The target is bacterial guanylate kinase.

Target sequence: MTGGARMGVPFVVAAPSGTGKTTVCRACVGRDPRLEFSISHTTRAPRAGERSGVDYHFVSPADFRSMVEESEFLEHASYGGENYGTSIEALRVPMEDRGHDVLLEIEVQGAAQLRDRQRNARFIFLLPPSMKVLEQRLRGRGTDTADAIDRRLGVADRELEAIRFFDYAVVNDDLENTISSVLEIIAAEREGSQAAVEMARARHDRQDVHTAWLSGGGSRRD

Starting minibinder sequence: QETTTIVFNKKDGSLAELSKEIESAENSNVARYHATVSLTYEDGEGSAEYEYSNPDFDYVFAYIMDKVEDFLEDNDFGEDDDVEITVILVKEKR

Here is the predicted structure of the unmutated complex.
């Protein structure tokens, strides 16, 4: 195994609403000491206890605007009068200096836009066991309004369309198996040999997994 | 620009009540929603915060509920646990 000369890999994990992406991602980062979340840039002031380079990269509005003008962000947004973004440089430090892989916290809607701007990233899509199971989970969580459930299912249907932009897919049926599969993909891409990547693709290729999922009736809710 | 702040504690109600309060923030005159979701427990010793922005309320709503549900499930909180959830929605008018 090669040591600290290896550059890390950026990963995007996305899933339709209600699939449990956050749970899977946090578990992966917690179990793999060479995997970390990206640290976003923000123009808001630090709250008590927050430190630049740890919680966020706190920058001035002028600096943020300059970074936007120089195309230094993979994605950015404004809210509440403040700006937030994931910079290309925020990936460089963990990847080049620590040799760590980085998990980008970007939602499905943004994934297609990001693909051309971060070509070395690997995209992992989490599928629910089926849309029927997803609906059953949402209805069983104690949400009383049928409208809220329909709203979330509509979002999930739209998010499924983005799967075509992903490299890998994993069906999230059993949490431990899902975590293991995601970590297997990450470890294979970290190693980076043709053989390791081919083994990960043999089990988790997006097209193969998606086709099997559809054949098993995955997209049906009735 | 309009701001809706919802403060909810898990021990005092159900997620269905939180969901209804968030849904009532939807307004056709809003061009973009900016959400901050803050979750705290153990008198603030444990916390998480998430931010998201989208012109489509459905995406913002789904994001908020996903983060809340995942946080509660990940920590296996009981019905009496003091988990405070704050949702701030900043709404940009058309």
């Amino acid at each position: 195994m090669t040591g600290g000369a290896r550059m890390g890999v950026p990963f995007v994990v996305a899933a339709p609403s209600g699939t449990g992406k956050t749970t899977v991602c946090r578990a992966c980062v917690g179990r793999d000491p060479r995997l970390e979340f990206s640290i976003s840039h923000t123009t808001r002031a630090p709250r008590a206890g927050e430190r630049s380079g740890v919680d966020y990269h706190f920058v001035s509005p002028a600096d943020f605007r300059s970074m936007v003008e120089e195309s230094e962000f993979l994605e950015h947004a404004s809210y509440g009068g403040e700006n937030y973004g994931t910079s290309i440089e925020a990936l460089r430090v963990p990847m080049e200096d620590r040799g760590h892989d980085v998990l980008l916290e970007i939602e499905v809607q943004g994934a297609a836009q990001l693909r051309d701007r971060q070509r070395n990233a690997r995209f992992i899509f989490l599928l629910p066991p089926s849309m029927k199971v997803l609906e059953q989970r949402l209805r069983g969580r104690g949400t009383d309004t049928a409208d809220a459930i329909d709203r979330r299912l509509g979002v999930a249907d739209r998010e499924l369309e983005a799967i075509r932009f992903f490299d890998y897919a994993v069906v999230n049926d059993d949490l431990e198996n899902t975590i293991s599969s995601v970590l297997e993909i990450i470890a294979a891409e970290r190693e980076g040999s043709q053989a390791a990547v081919e083994m990960a693709r043999a089990r988790h290729d997006r097209q193969d997994v998606h086709t099997a999922w559809l054949s098993g009736g995955g997209s049906r809710r009735d | 620009q309009e701001t809706t702040t919802i403060v909810f504690n898990k021990k005092d109600g159900s997620l269905a009540e939180l969901s209804k309060e968030i849904e009532s923030a939807e307004n056709s005159n809003v061009a973009r929603y900016h959400a901050t979701v803050s979750l705290t427990y153990e008198d603030g010793e444990g916390s998480a915060e998430y931010e998201y922005s989208n012109p489509d309320f459905d995406y913002v709503f789904a994001y908020i509920m996903d983060k809340v549900e995942d946080f509660l499930e990940d920590n296996d909180f009981g019905e009496d646990d003091d988990v405070e959830i704050t949702v701030i929605l900043v709404k940009e008018k058309r």

All structures and binding outcomes here come from computation, and none has been measured.

Does D70N+E92D give the target a stronger partner than the starting design? No, a far weaker one is predicted. Binder Asp70, in helix 2, hydrogen-bonds to the side chain and backbone of target Thr22, whereas Asn70 hardly reaches it. Binder Asp74 also stops packing against target Thr23. Position 92, in strand 4, has little contact to lose, so the missing charge at 70 is the likelier cause. The starting design remains the current lead.

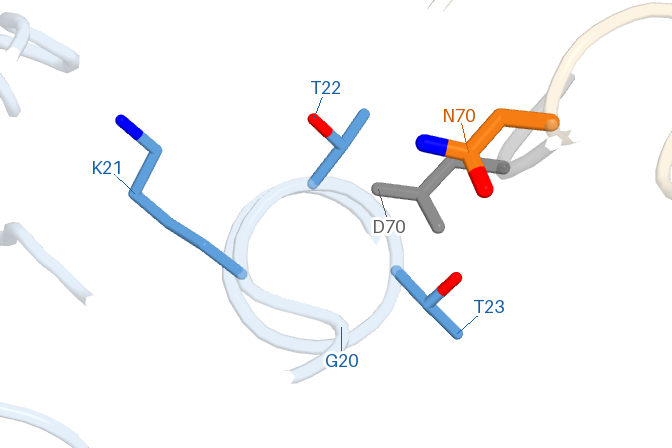
D70N is shown beside target Thr22 and Thr23, with the old side chain gray, the new one orange and target residues blue. Here and below, any dashes link polar atoms that lie close in one sampled model; the discussion ignores those that don't recur across predictions.

After A16L+F77L, does the binder hold the target more or less avidly? Much less avidly, by prediction. Binder Ala16, in helix 1, only grazes target Gly142 and Thr143, and binder Phe77, in a loop, makes no lasting contact. The mutant cannot be placed reliably on the target, and the old contacts do not explain why.

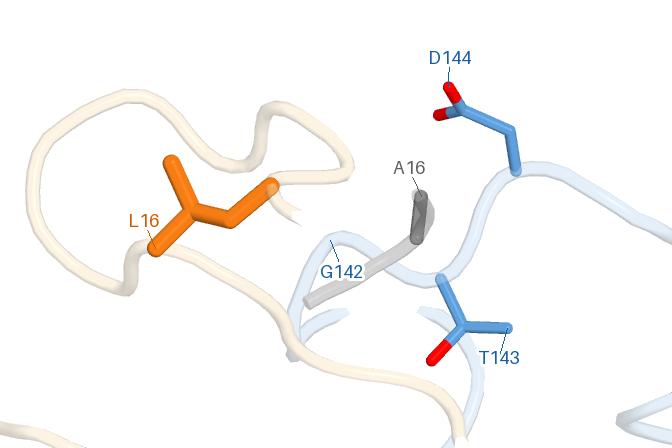
A16L is laid onto the earlier design's pose, near target Gly142, Thr143 and Asp144.

Could E49L+E51D weaken the interaction? Unlikely; predicted binding stays similar. In binder strand 3, Leu49 trades Glu49's salt bridges with target Arg44 and Arg47 for packing against Arg47. Binder Asp51 keeps the hydrogen bond to target Tyr56 and adds others to Tyr79 and Tyr84. The gains may offset the losses, and the current lead stays.

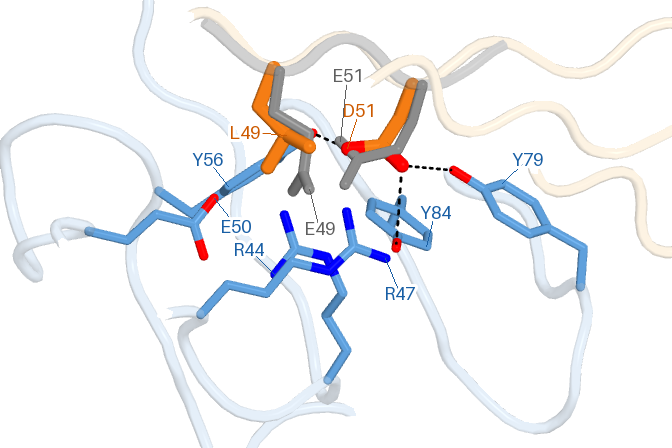
E49L+E51D is shown with target Arg44, Arg47, Tyr56, Tyr79 and Tyr84.

Is the Y50S+F61D mutant a stronger binder than the current lead? No, it is modelled as weaker. In strand 3, Ser50 loses Tyr50's hydrogen bond to target Arg26. In helix 2, Phe61 lies against target Ala148, Arg151 and Arg152, while Asp61 reaches only Arg151, forming a salt bridge. That new charge pair apparently cannot repay the lost packing and hydrogen bonding.

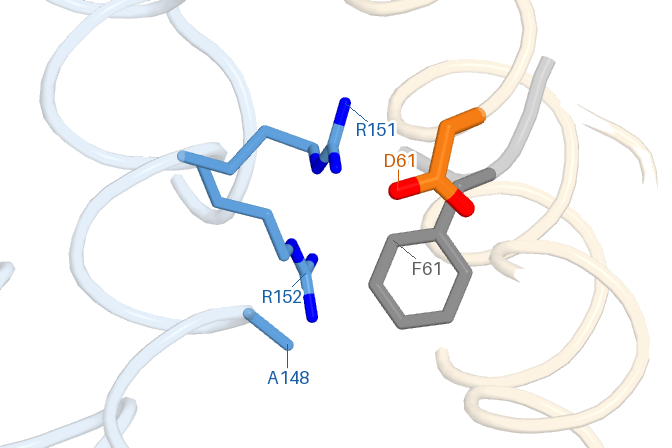
F61D is shown with target Ala148, Arg151 and Arg152.

Does A16V+E51G give the target a stronger partner than the current lead? Yes, a stronger one is predicted. Binder Val16 rests against target Thr143, which alanine only brushed. Binder Gly51 gives up glutamate's hydrogen bond to target Tyr56 and nearly all its packing among Tyr56, Tyr79 and Tyr84. The gain could come from the valine contact or from no longer burying a charge among aromatic rings. Both edits are carried forward.

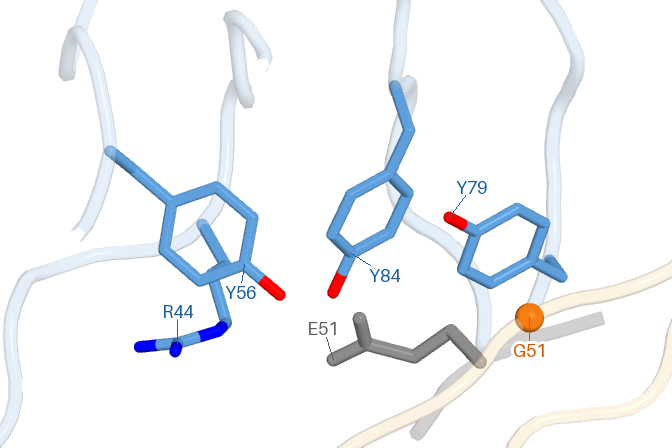
E51G is shown with target Arg44, Tyr56, Tyr79 and Tyr84.

After D58L+Y59F+D66L+E73Y, is binding more or less avid? Far less avid, the computation suggests. In the current lead's helix 2, Asp58 pairs with target Arg151 and Arg158, Asp66 with target Arg152, and Glu73 with target Arg141. Asp66 also hydrogen-bonds to target Ser17 and Gly18. The mutant has no dependable bound structure, plausibly because it strips these acids from a helix facing an arginine-rich surface.

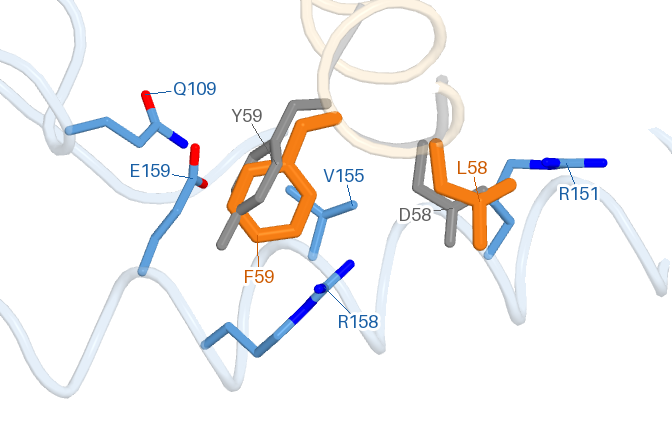
D58L+Y59F is laid onto the earlier design's pose, near target Gln109, Arg151, Val155 and Arg158.

Could T36I+Y59F weaken the interaction? Unlikely; it is expected to stay much the same. Binder Phe59 sits against target Gln109, Val155, Arg158 and Glu159 just as tyrosine does, suggesting that the hydroxyl is dispensable and that Y59F did little harm in the previous mutant. In strand 2, Ile36 exchanges threonine's hydrogen bond to the backbone of target Gly80 for packing against Tyr79 and Tyr84. Neither edit is kept.

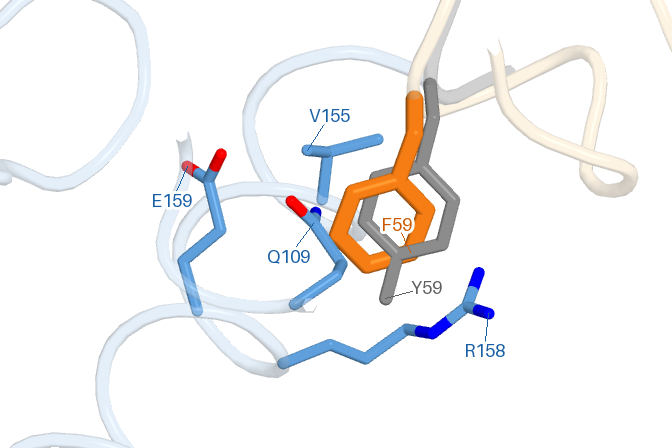
Y59F is shown with target Gln109, Val155, Arg158 and Glu159.

Is the Y52I+F57Y+A62I+Y63H mutant a stronger binder than the current lead? No, it is predicted to be much weaker. Before the edits, binder Tyr52 and Tyr63 lean on target Glu107, binder Phe57 on target Arg151, and binder Ala62 on target Val155. Replacing the tyrosines may remove useful surface, and Ile62 may crowd its neighbour, but the mutant's placement is too uncertain to tell.

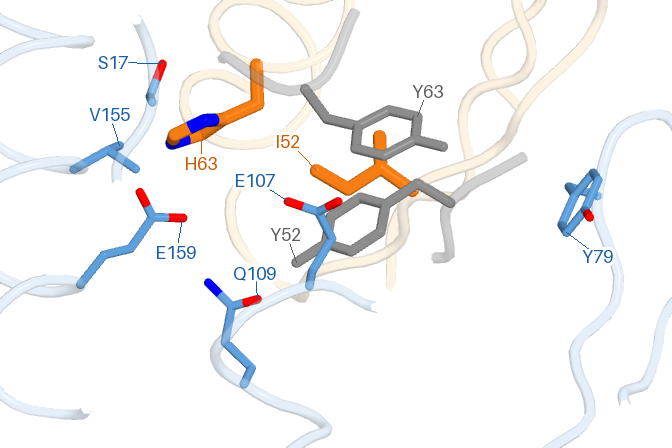
Y52I+Y63H is laid onto the earlier design's pose, near target Glu107 and Gln109.

Does L15V+H34V+M65F+V90A give the target a stronger partner? No, a weaker one is expected. In helix 1, the shorter Val15 loses leucine's contact with target Thr143. In strand 2, Val34 still meets target Tyr79 but cannot replace histidine's hydrogen bond to the backbone of target Ser78. These losses are plausible causes, since binder Phe65 keeps methionine's contact with target Arg152 and binder Val90 was only marginally involved.

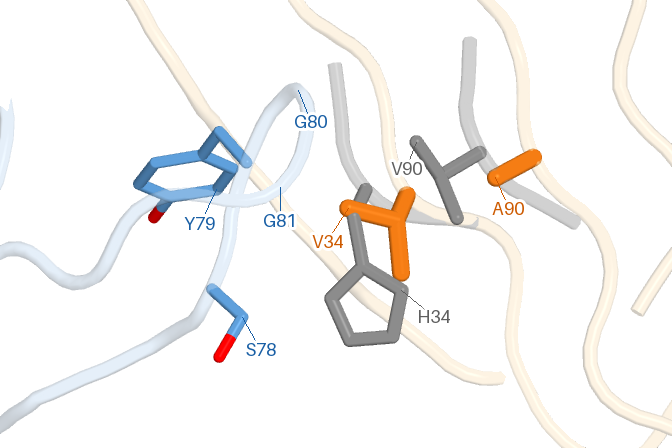
H34V+V90A is shown with target Ser78, Tyr79, Gly80 and Gly81.

After E23L+S38D+Y52F+E73D, does the binder hold the target more or less avidly? More avidly, by prediction. In helix 1, Leu23 replaces a salt bridge to target Arg151 with packing, a reminder that arginine has a nonpolar stem as well as a charged tip. In strand 2, Asp38 gains a salt bridge with target Arg47, which serine scarcely reached. In strand 3, Phe52 stays against target Glu107 and now packs against Gln109 instead of hydrogen-bonding to it. Binder Asp73 preserves the salt bridge to target Arg141. No single edit can be credited, and all four enter the current lead.

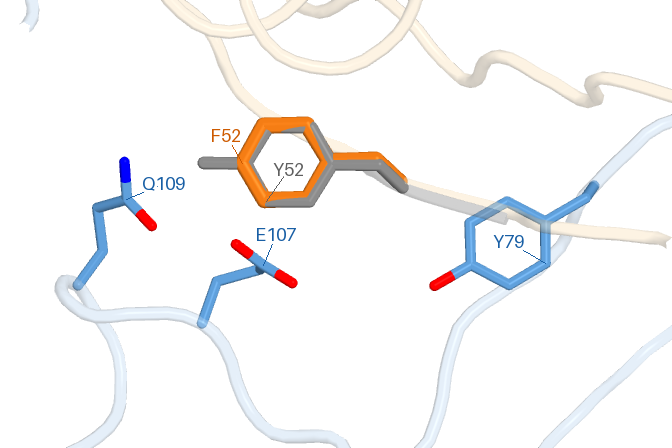
Y52F is shown with target Tyr79, Glu107 and Gln109.

Could H34T+D74E weaken the interaction? Unlikely; modelled binding is about unchanged. Binder Thr34 loses the hydrogen bond to target Ser78 and settles against Tyr79. In helix 2, the longer Glu74 leaves target Thr23 for a salt bridge with Arg26. The exchanges seem to balance, and neither edit is kept.

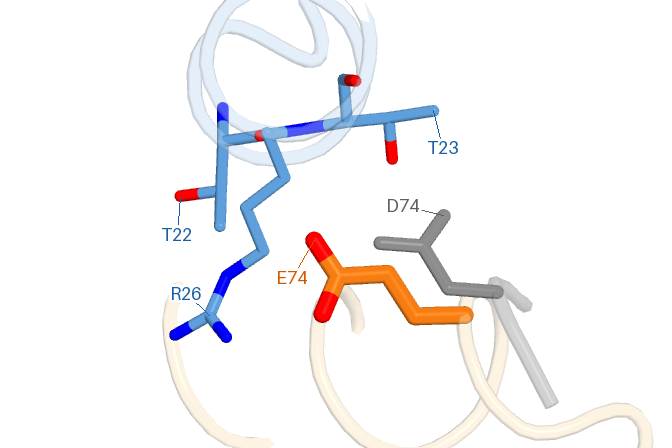
D74E is shown with target Thr22, Thr23 and Arg26.

Is the G51Y+Y59W mutant a stronger binder than the current lead? No, it is computed to be far weaker. Binder Gly51 skims target Tyr79, while binder Tyr59 fits against target Gln109, Val155 and Glu159. Both edits add bulk, so crowding at either site is a reasonable guess, though no trustworthy complex emerges to confirm it.

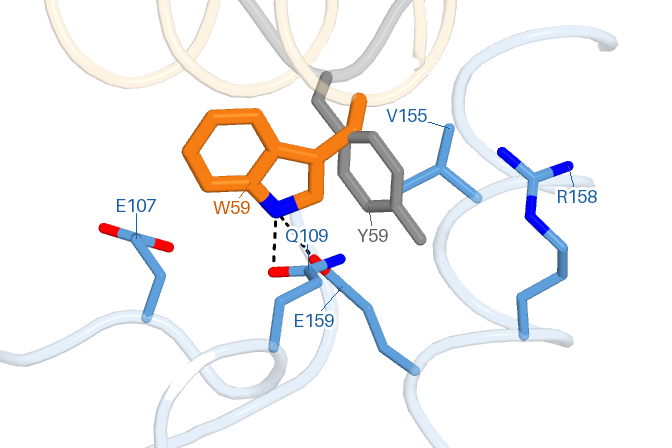
Y59W is laid onto the earlier design's pose, near target Gln109, Val155 and Glu159.

Does V16A+E26S+Y59E+E69A give the target a stronger partner? No, a much weaker one is predicted. Binder Glu59 gains a salt bridge with target Arg158, but it lacks the ring and brings a negative charge close to target Glu159. Ser26, in a binder loop, loses the salt bridge to target Arg151, and Ala69, in helix 2, loses those to target Arg141 and Arg152. Binder Ala16 swaps packing against target Thr143 for a backbone hydrogen bond. Repulsion and lost contacts probably add up.

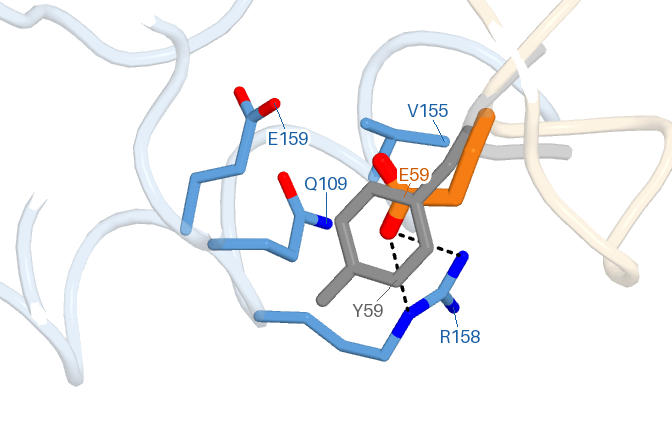
Y59E is shown with target Gln109, Val155, Arg158 and Glu159.

After A35G+Y63W+D66Y+D74E, is binding more or less avid? Far less avid in the prediction, with no clear bound arrangement. A bulky, neutral Tyr66 is unlikely to reproduce binder Asp66's links to target Ser17, Gly18 and Arg152. Binder Trp63 may also crowd target Glu107, and Gly35 may loosen strand 2. D74E, tolerated earlier alongside H34T, is a less likely cause.

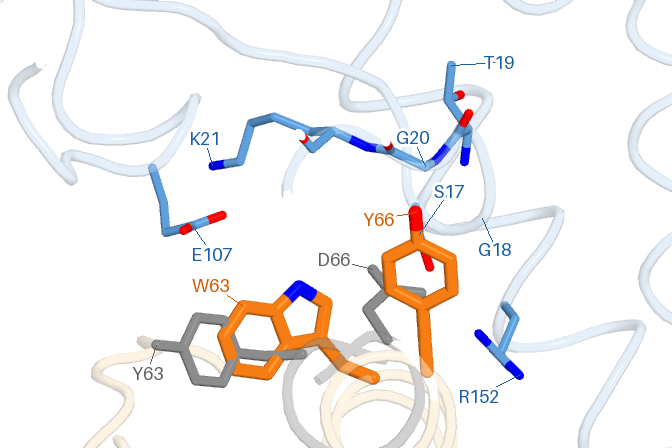
Y63W+D66Y is laid onto the earlier design's pose, near target Ser17, Gly18, Glu107 and Arg152.

Could V16I+A62V weaken the interaction? Yes, it is predicted to. Binder Ile16 extends its reach from target Thr143 to Gly142 and Asp144, and binder Val62 touches target Arg152 as well as Val155. However, binder Phe61 and Met65 lose their packing against Arg152, and binder Asp66 loses its hydrogen bond to target Gly18. The larger side chains may win local contacts by nudging helix 2 out of place.

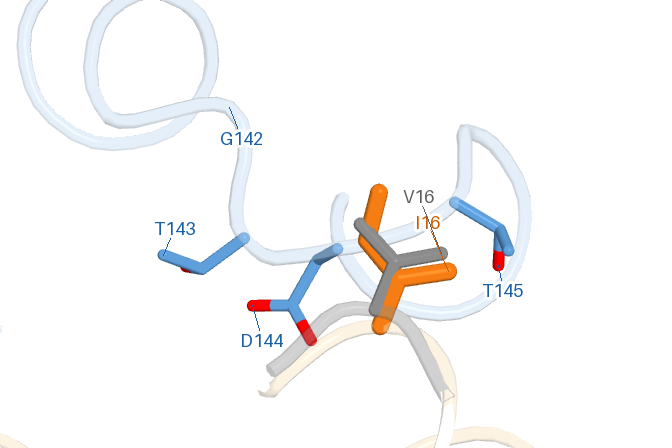
V16I is shown with target Gly142, Thr143, Asp144 and Thr145.

The best design overall carries A16V+E23L+S38D+E51G+Y52F+E73D. It is predicted to bind far better than the starting design, and its interface is modelled with confidence.

Final sequence: QETTTIVFNKKDGSLVELSKEILSAENSNVARYHATVDLTYEDGEGSAEYGFSNPDFDYVFAYIMDKVEDFLDDNDFGEDDDVEITVILVKEKR

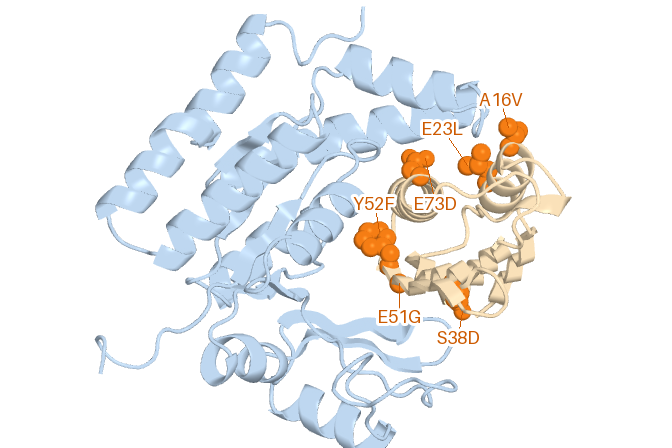
The final complex has the target in pale blue, the binder in pale orange and the side chains that differ from the start as orange spheres.

What does this target want from a binder? The predictions favor acidic side chains facing its arginines: binder Asp38 and Glu49 at the target's Arg44 and Arg47 loop, and binder Glu26, Asp56, Asp58, Asp66, Glu69 and Asp73 along target Arg141, Arg151, Arg152 and Arg158. Binder Asp66 and Asp70 look especially worth keeping for their hydrogen bonds to the target stretch from Ser17 to Thr22.

Between the charges, the predictions favor nonpolar surface of fitting size. On the binder, that means leucine at 15 and 23, valine at 16, phenylalanine at 52 and 61, tyrosine or phenylalanine at 59, and tyrosine at 63, with small residues at 51 and 62. They disfavor stripping acids from helix 2, placing an acid beside target Glu159, putting tryptophan at 59 or 63, and enlarging Val16 or Ala62. Because every mutant combines edits, each of these preferences remains an inference.